The target is a DUF448 domain-containing protein from Actinomycetes.

Target sequence (residues written without a prefix): MAGPSPHRPERTCIGCRETAPRDQLMRLVREPAPDGTAPQIRLDPRKVAPGRGAWLHPDASCLDLALRRGGLARSFRGAVRTDQLLGDLEAFEPTIQWK

Starting antibody Fv (H: for heavy and L: for light, each numbered sequentially): VH: QVQLQQSGPRLVRPSQTLSLTCAISGDSVSNGAAAWSWIRQSPSRGLEWLGRTYMVLVWRNDYAVSVKSRITVNPDTSRNQFTLQLNSVTPEDTALYYCARLDFVSQSFDIWGQGTLVTVSS VL: QSALTQPASVSGSPGQSITISCTGTSSDVLDYDLISWYQQHPDKAPKVLLYEVSKRASGVSSRFSGSKSGNTASLTISGLQAEDQADYHCSSYGVNDSQVFGGGTKLTVL

Every structure and every effect on binding described here comes from computation, with nothing measured at the bench.

## H:F104→E

Problem: What does H:F104→E do in CDR-H3?

Solution: Predicted affinity falls. The phenylalanine rests against R69 and G70, whereas the glutamate mutant cannot be placed reliably on the target. An acid near an arginine sounds attractive, but this spot probably needs nonpolar packing more than charge. The starting design remains the current lead.

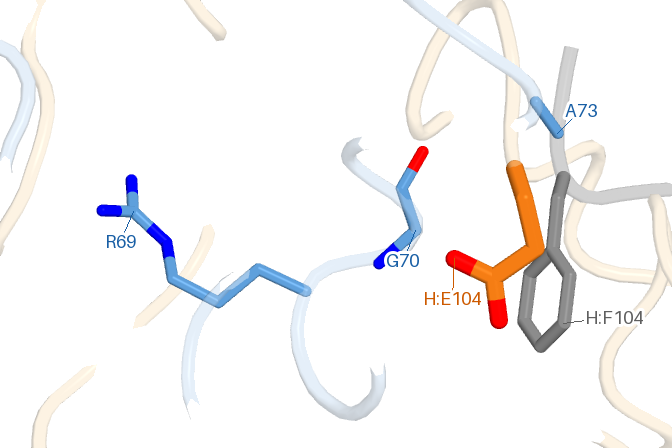
H:F104→E beside R69, G70 and A73, with the old side chain in gray, the new one in orange and target residues in blue. These views use one predicted model apiece and draw its polar contacts as dashes; some don't hold up in repeat predictions, and the text doesn't count them.

## H:F104→I with L:Y93→R

Problem: How does H:F104→I fare together with L:Y93→R in CDR-L3?

Solution: The pair scores below the current lead. Both original rings lie against R69, and without them the binding mode is uncertain. Isoleucine may fit poorly, or the new arginine may repel R69; this mutant cannot separate the two.

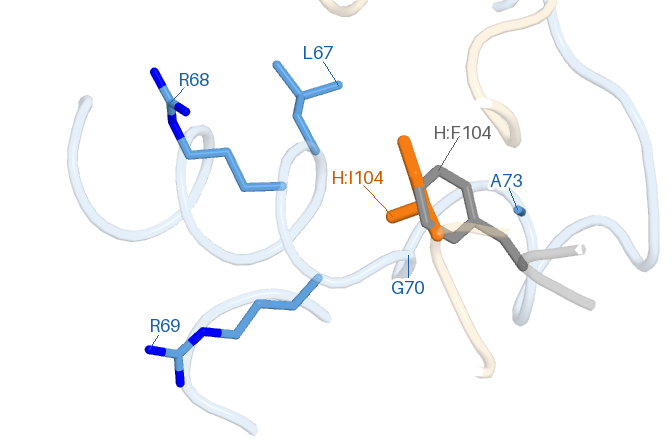
H:F104→I with target residues L67 to G70 and A73.

## H:G32→F

Problem: What happens when H:G32→F adds a ring to CDR-H1?

Solution: The mutation is computed to be unfavorable. Glycine only grazes A73 and V80, and the mutant has no dependable bound structure. A lightly contacting glycine does not necessarily mark an empty pocket, and the ring may simply lack room.

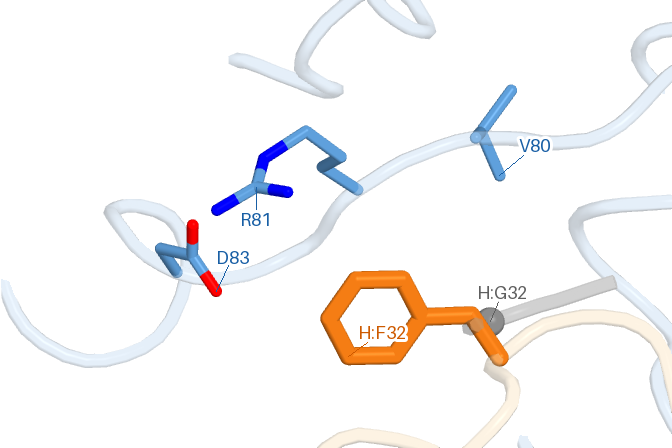
H:G32→F near V80, R81 and D83.

## L:Y93→E

Problem: How does the light chain take to an acid, L:Y93→E?

Solution: Predicted affinity rises, and this mutant becomes the current lead. Tyrosine packs against R69, while glutamate only brushes it. Nearby, however, L:D97 gains a salt bridge to R69. A more negative CDR-L3 plausibly suits the target's R68 and R69 well enough to outweigh the lost packing.

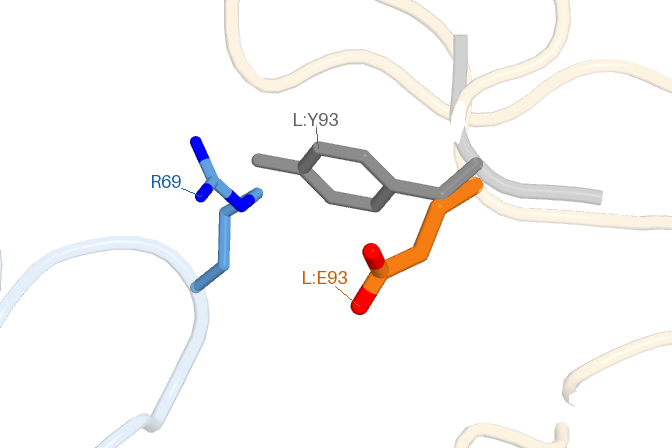
L:Y93→E next to R69.

## H:M55→H with H:V56→T

Problem: What follows from making CDR-H2 more polar with H:M55→H and H:V56→T?

Solution: Predicted affinity falls sharply. In the current lead, the methionine skims T82 and the valine sits against L67; the mutant finds no convincing placement. Threonine keeps valine's shape but swaps a methyl for a hydroxyl, which may be costly beside a leucine. The histidine could also contribute.

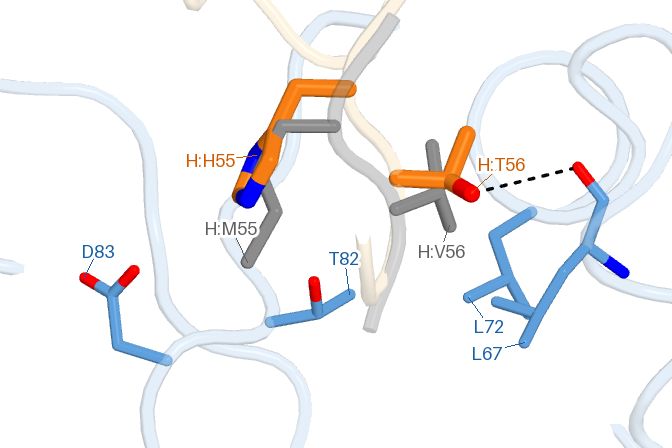
H:M55→H and H:V56→T with L67, L72, T82 and D83.

## H:V56→D

Problem: What about changing that valine alone, with H:V56→D?

Solution: This mutant scores far below the current lead. A nonpolar partner for L67 gives way to a charge, and the complex can no longer be modelled with confidence. Aspartate is expensive to pull out of water, and both mutants at this position fit a preference for a hydrophobic side chain.

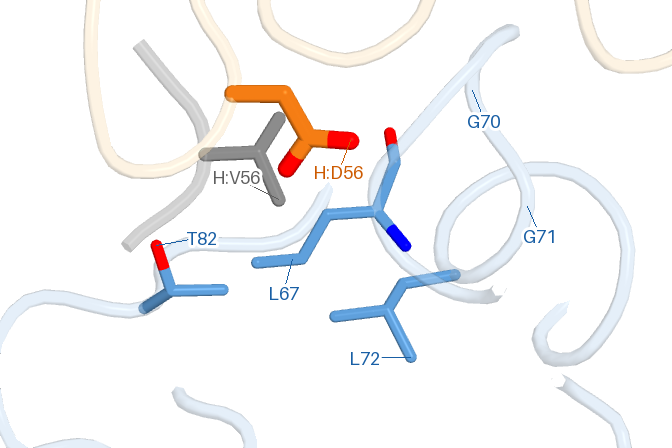
H:V56→D among L67, G70, G71, L72 and T82.

## H:G32→Y

Problem: How does a ring bearing a hydroxyl, H:G32→Y, do in CDR-H1?

Solution: It is computed to be strongly unfavorable. Glycine's faint contact with A73 and V80 is exchanged for a binding mode too uncertain to interpret. Phenylalanine and tyrosine both lose here, which points to bulk as the likely trouble.

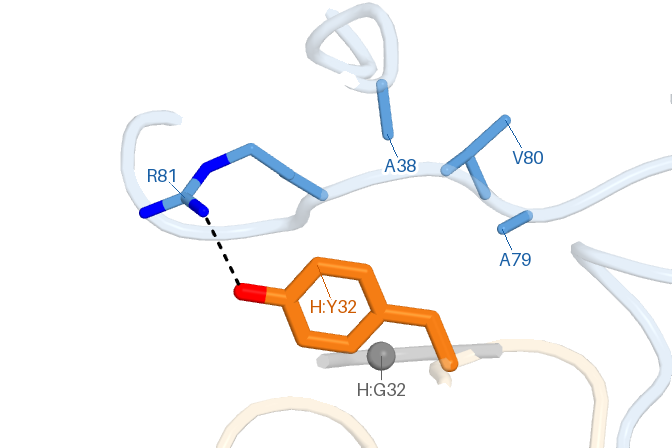
H:G32→Y with A38, A79, V80 and R81.

## H:A33→I with H:V105→Q

Problem: What comes of combining H:A33→I in CDR-H1 with H:V105→Q in CDR-H3?

Solution: Predicted affinity falls. Alanine rests on A79, but isoleucine holds no consistent contact. Valine packs against A73 and G78 and hydrogen-bonds to R74 through its own backbone; glutamine keeps A73 and bonds to the V80 backbone instead.

The antibody also shifts. H:Y54 and H:F104 move from R69 to R68, H:R60 leaves L67, and H:R52 approaches the like-charged R68. The larger side chains may be nudging the interface out of register, though neither can be blamed alone.

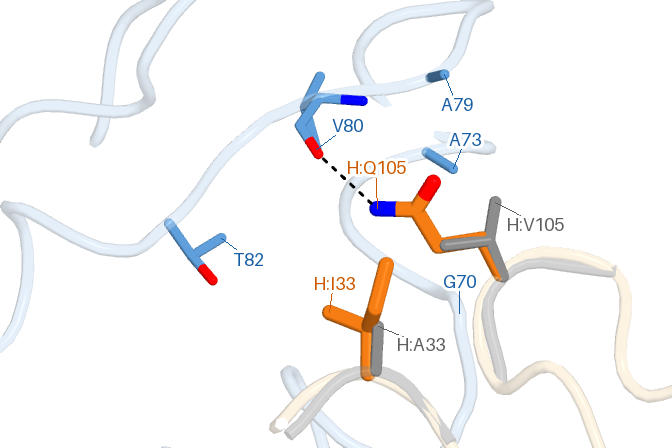
H:A33→I and H:V105→Q near A73, A79 and V80, with the old binder laid onto the new pose.

## H:R52→D with H:F104→L

Problem: Where does a CDR-H2 charge reversal, H:R52→D, land when paired with H:F104→L?

Solution: It scores about level with the current lead, and neither mutation is kept. Leucine preserves the packing against R69 and G70. Aspartate forms a salt bridge to R69, which the original arginine hardly reaches, and H:D62 also bridges to it. Meanwhile, L:D97 and L:L30 lose their hold on R69, so the target arginine seems to trade partners for no net benefit.

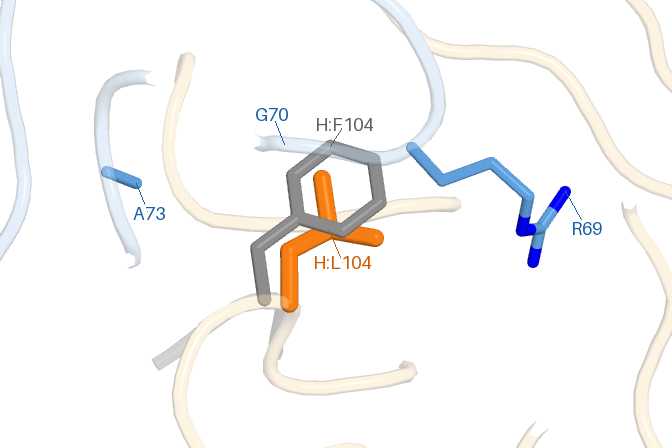
H:F104→L beside R69, G70 and A73.

## H:G32→S with H:S106→T

Problem: What is the effect of H:G32→S in CDR-H1 plus H:S106→T in CDR-H3?

Solution: The pair is computed to be favorable, and both mutations join the current lead. The new serine hydrogen-bonds to the backbone of V80, which glycine merely grazes. H:S106 brushes R74, while its replacement has no lasting contact. Elsewhere, H:L57 slips off L63 and L85.

A small polar side chain fitting where rings cannot is an appealing explanation, but no mutant separates the serine's effect from the threonine's.

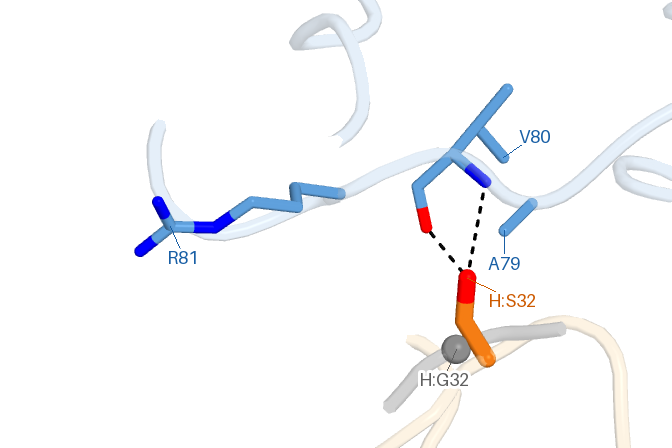
H:G32→S alongside A79, V80 and R81.

## H:L57→D

Problem: What happens when H:L57→D swaps a CDR-H2 leucine for an acid?

Solution: Predicted affinity rises sharply, making this the current lead. Leucine touches L67 and L86 and makes a backbone hydrogen bond to T82. Aspartate retains only the L67 contact, so its own interactions do not explain the gain.

Its neighbors offer a clue. H:R52 and H:Y54 now hydrogen-bond to the R68 backbone, and H:Y54 also packs against R68. In exchange, H:Y54 loses its bond to the R69 backbone, H:V105 leaves G78, and L:E93 gives up a salt bridge to R69 present in the previous lead. Aspartate may let CDR-H2 settle more snugly around R68.

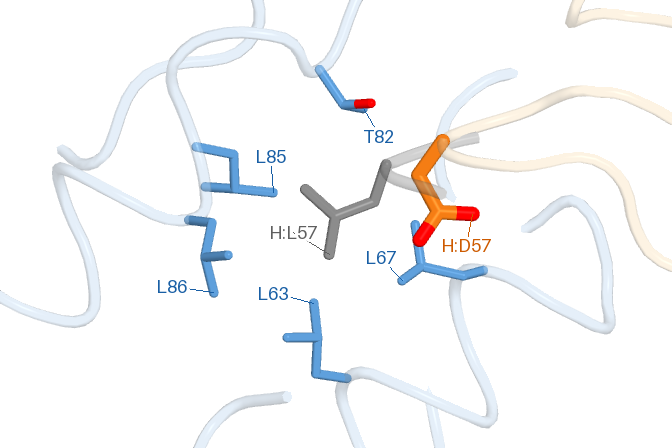
H:L57→D with L63, L67, T82, L85 and L86.

## H:R60→Y

Problem: How does H:R60→Y, further along CDR-H2, compare?

Solution: Predicted affinity is essentially unchanged, so the arginine stays. It forms a salt bridge with D64 but also lies against the positively charged R68. Tyrosine packs against L67 and R68 with neither the attraction nor the repulsion, and H:V56 loses a backbone hydrogen bond to T82. The gains and losses appear to cancel.

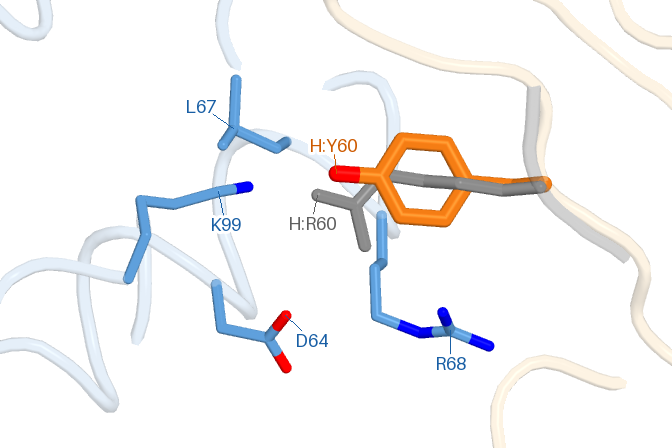
H:R60→Y near D64, L67, R68 and K99.

## H:Y54→L

Problem: What does trading a CDR-H2 ring for an aliphatic side chain, H:Y54→L, do?

Solution: The mutation is computed to be roughly neutral and is not carried forward. Tyrosine both leans on R68 and hydrogen-bonds to its backbone, while leucine supplies only the packing. That hydrogen bond therefore looks dispensable, and is unlikely to explain the gain from H:L57→D by itself.

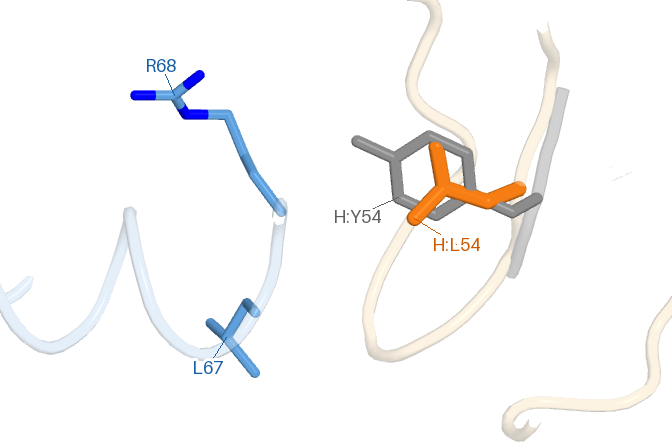
H:Y54→L beside L67 and R68.

## H:R60→Y with H:Q107→M

Problem: What if H:R60→Y comes with H:Q107→M in CDR-H3?

Solution: The mutant scores on a par with the current lead, which stays in place. Tyrosine again exchanges the D64 salt bridge for packing across L67 and R68, this time adding a hydrogen bond to K99. Methionine drops glutamine's bond to the R69 backbone and only skims R69 and R74, while L:D97 loses its bridge to R69. These polar contacts seem replaceable, at least in this combination.

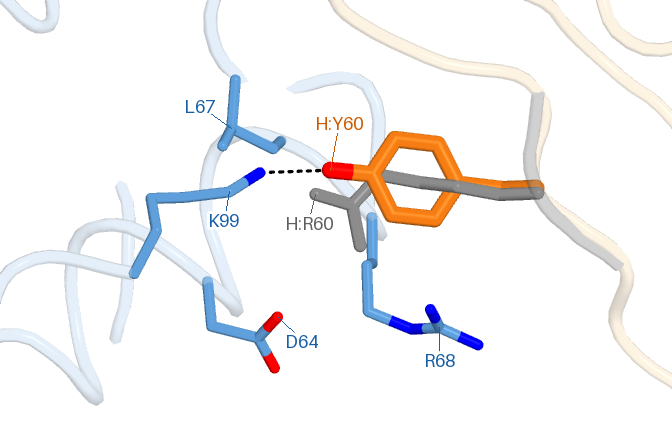
H:R60→Y in the double mutant, with D64, L67, R68 and K99.

## H:N31→Y with H:D57→V

Problem: How do H:N31→Y in CDR-H1 and H:D57→V in CDR-H2 perform together?

Solution: Predicted affinity falls steeply. Locally, both add packing: tyrosine rests on A79, which asparagine scarcely meets, and valine reaches L86 as well as L67. H:V105 also picks up A73 and G78.

However, H:R52 and H:Y54 lose their bonds to the R68 backbone, H:Y54 returns to R69, and H:V56 releases T82. This partly reverses the rearrangement seen with H:L57→D, suggesting that losing the aspartate is costly, although the new tyrosine may share responsibility.

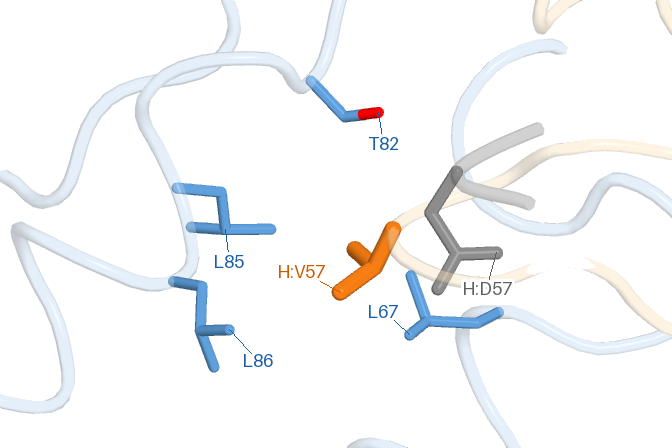
H:D57→V with L67, T82, L85 and L86.

## L:D97→E

Problem: What does lengthening a CDR-L3 acid by one carbon, L:D97→E, do?

Solution: Predicted affinity holds about steady, and the aspartate is retained. It forms salt bridges with R68 and R69, whereas glutamate has no persistent target contact. The contacts do not account for the tie; perhaps negative charge in the vicinity matters more than exact pairing.

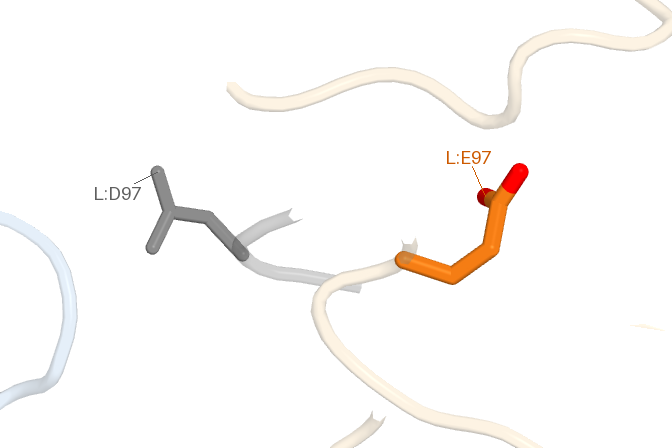
L:D97→E with the old binder laid onto the new pose and no target residue near enough to draw.

## H:R52→E

Problem: How does the current lead respond to the CDR-H2 charge reversal H:R52→E?

Solution: The mutation is computed to be highly unfavorable. Arginine hydrogen-bonds to the R68 backbone, and the mutant yields no trustworthy complex. Glutamate cannot replace arginine as a hydrogen-bond donor, and it adds another acid to a loop that now carries H:D57. Either could explain the contrast with H:R52→D, which is tolerated alongside H:F104→L in a design lacking both that bond and H:D57.

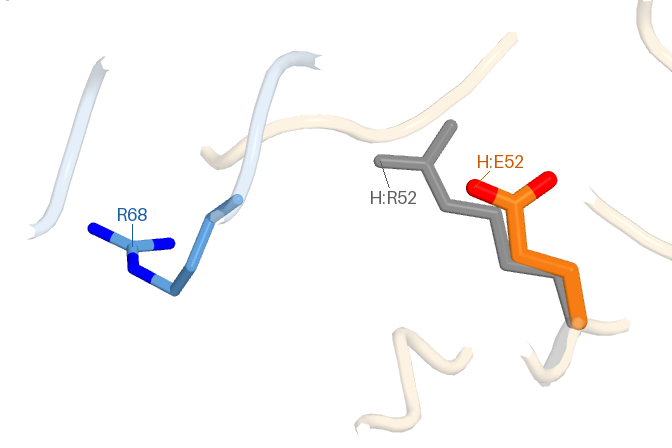
H:R52→E near R68, with the mutant laid onto the earlier design's pose.

## What the predictions favor

The best design of the series carries H:G32→S, H:L57→D, H:S106→T and L:Y93→E. Its predicted affinity is far above that of the start, and its interface is modelled with confidence.

Final sequence: VH: QVQLQQSGPRLVRPSQTLSLTCAISGDSVSNSAAAWSWIRQSPSRGLEWLGRTYMVDVWRNDYAVSVKSRITVNPDTSRNQFTLQLNSVTPEDTALYYCARLDFVTQSFDIWGQGTLVTVSS VL: QSALTQPASVSGSPGQSITISCTGTSSDVLDYDLISWYQQHPDKAPKVLLYEVSKRASGVSSRFSGSKSGNTASLTISGLQAEDQADYHCSSEGVNDSQVFGGGTKLTVL

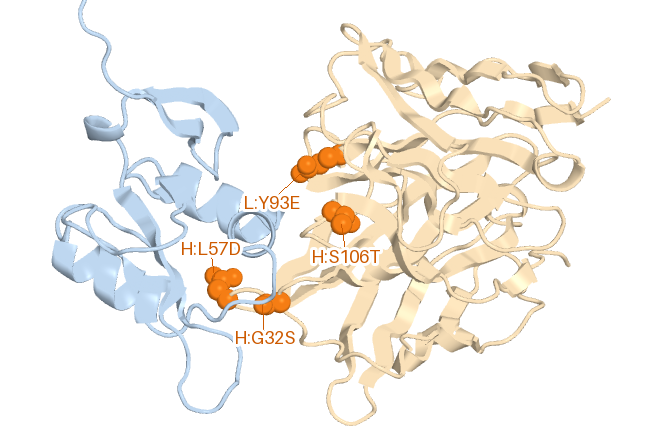
The whole final complex, with the target in pale blue, the binder in pale orange and side chains that differ from the start as orange spheres.

The predictions favor a binder that surrounds R68 and R69 with packing, hydrogen bonds to their backbone, and negative charge. The light chain supplies acids: in the final model, L:D97 pairs with R68 and R69, L:E52 with R74, and L:E93 with R17. CDR-H3 supplies a nonpolar surface for R69 and G70 through H:F104, where leucine is tolerated in one pairing.

In CDR-H2, the preferred combination is aspartate at H:57 beside L67, hydrophobic valine at H:56 and, once that aspartate is present, arginine at H:52 to reach the R68 backbone. H:54 and H:60 are more forgiving, accepting substitutes that still pack against R68. CDR-H1 does best with small residues: serine at H:32 by the V80 backbone and alanine at H:33 against A79.

The changes to avoid, by these predictions, are aromatic rings at H:32, acids at H:56 or H:104, and glutamate at H:52 alongside H:D57. Enlarging H:33 and H:105 together is also disfavored, and arginine at L:93 is suspect. Even on this arginine-rich surface, the computed value of an acid depends on where it sits.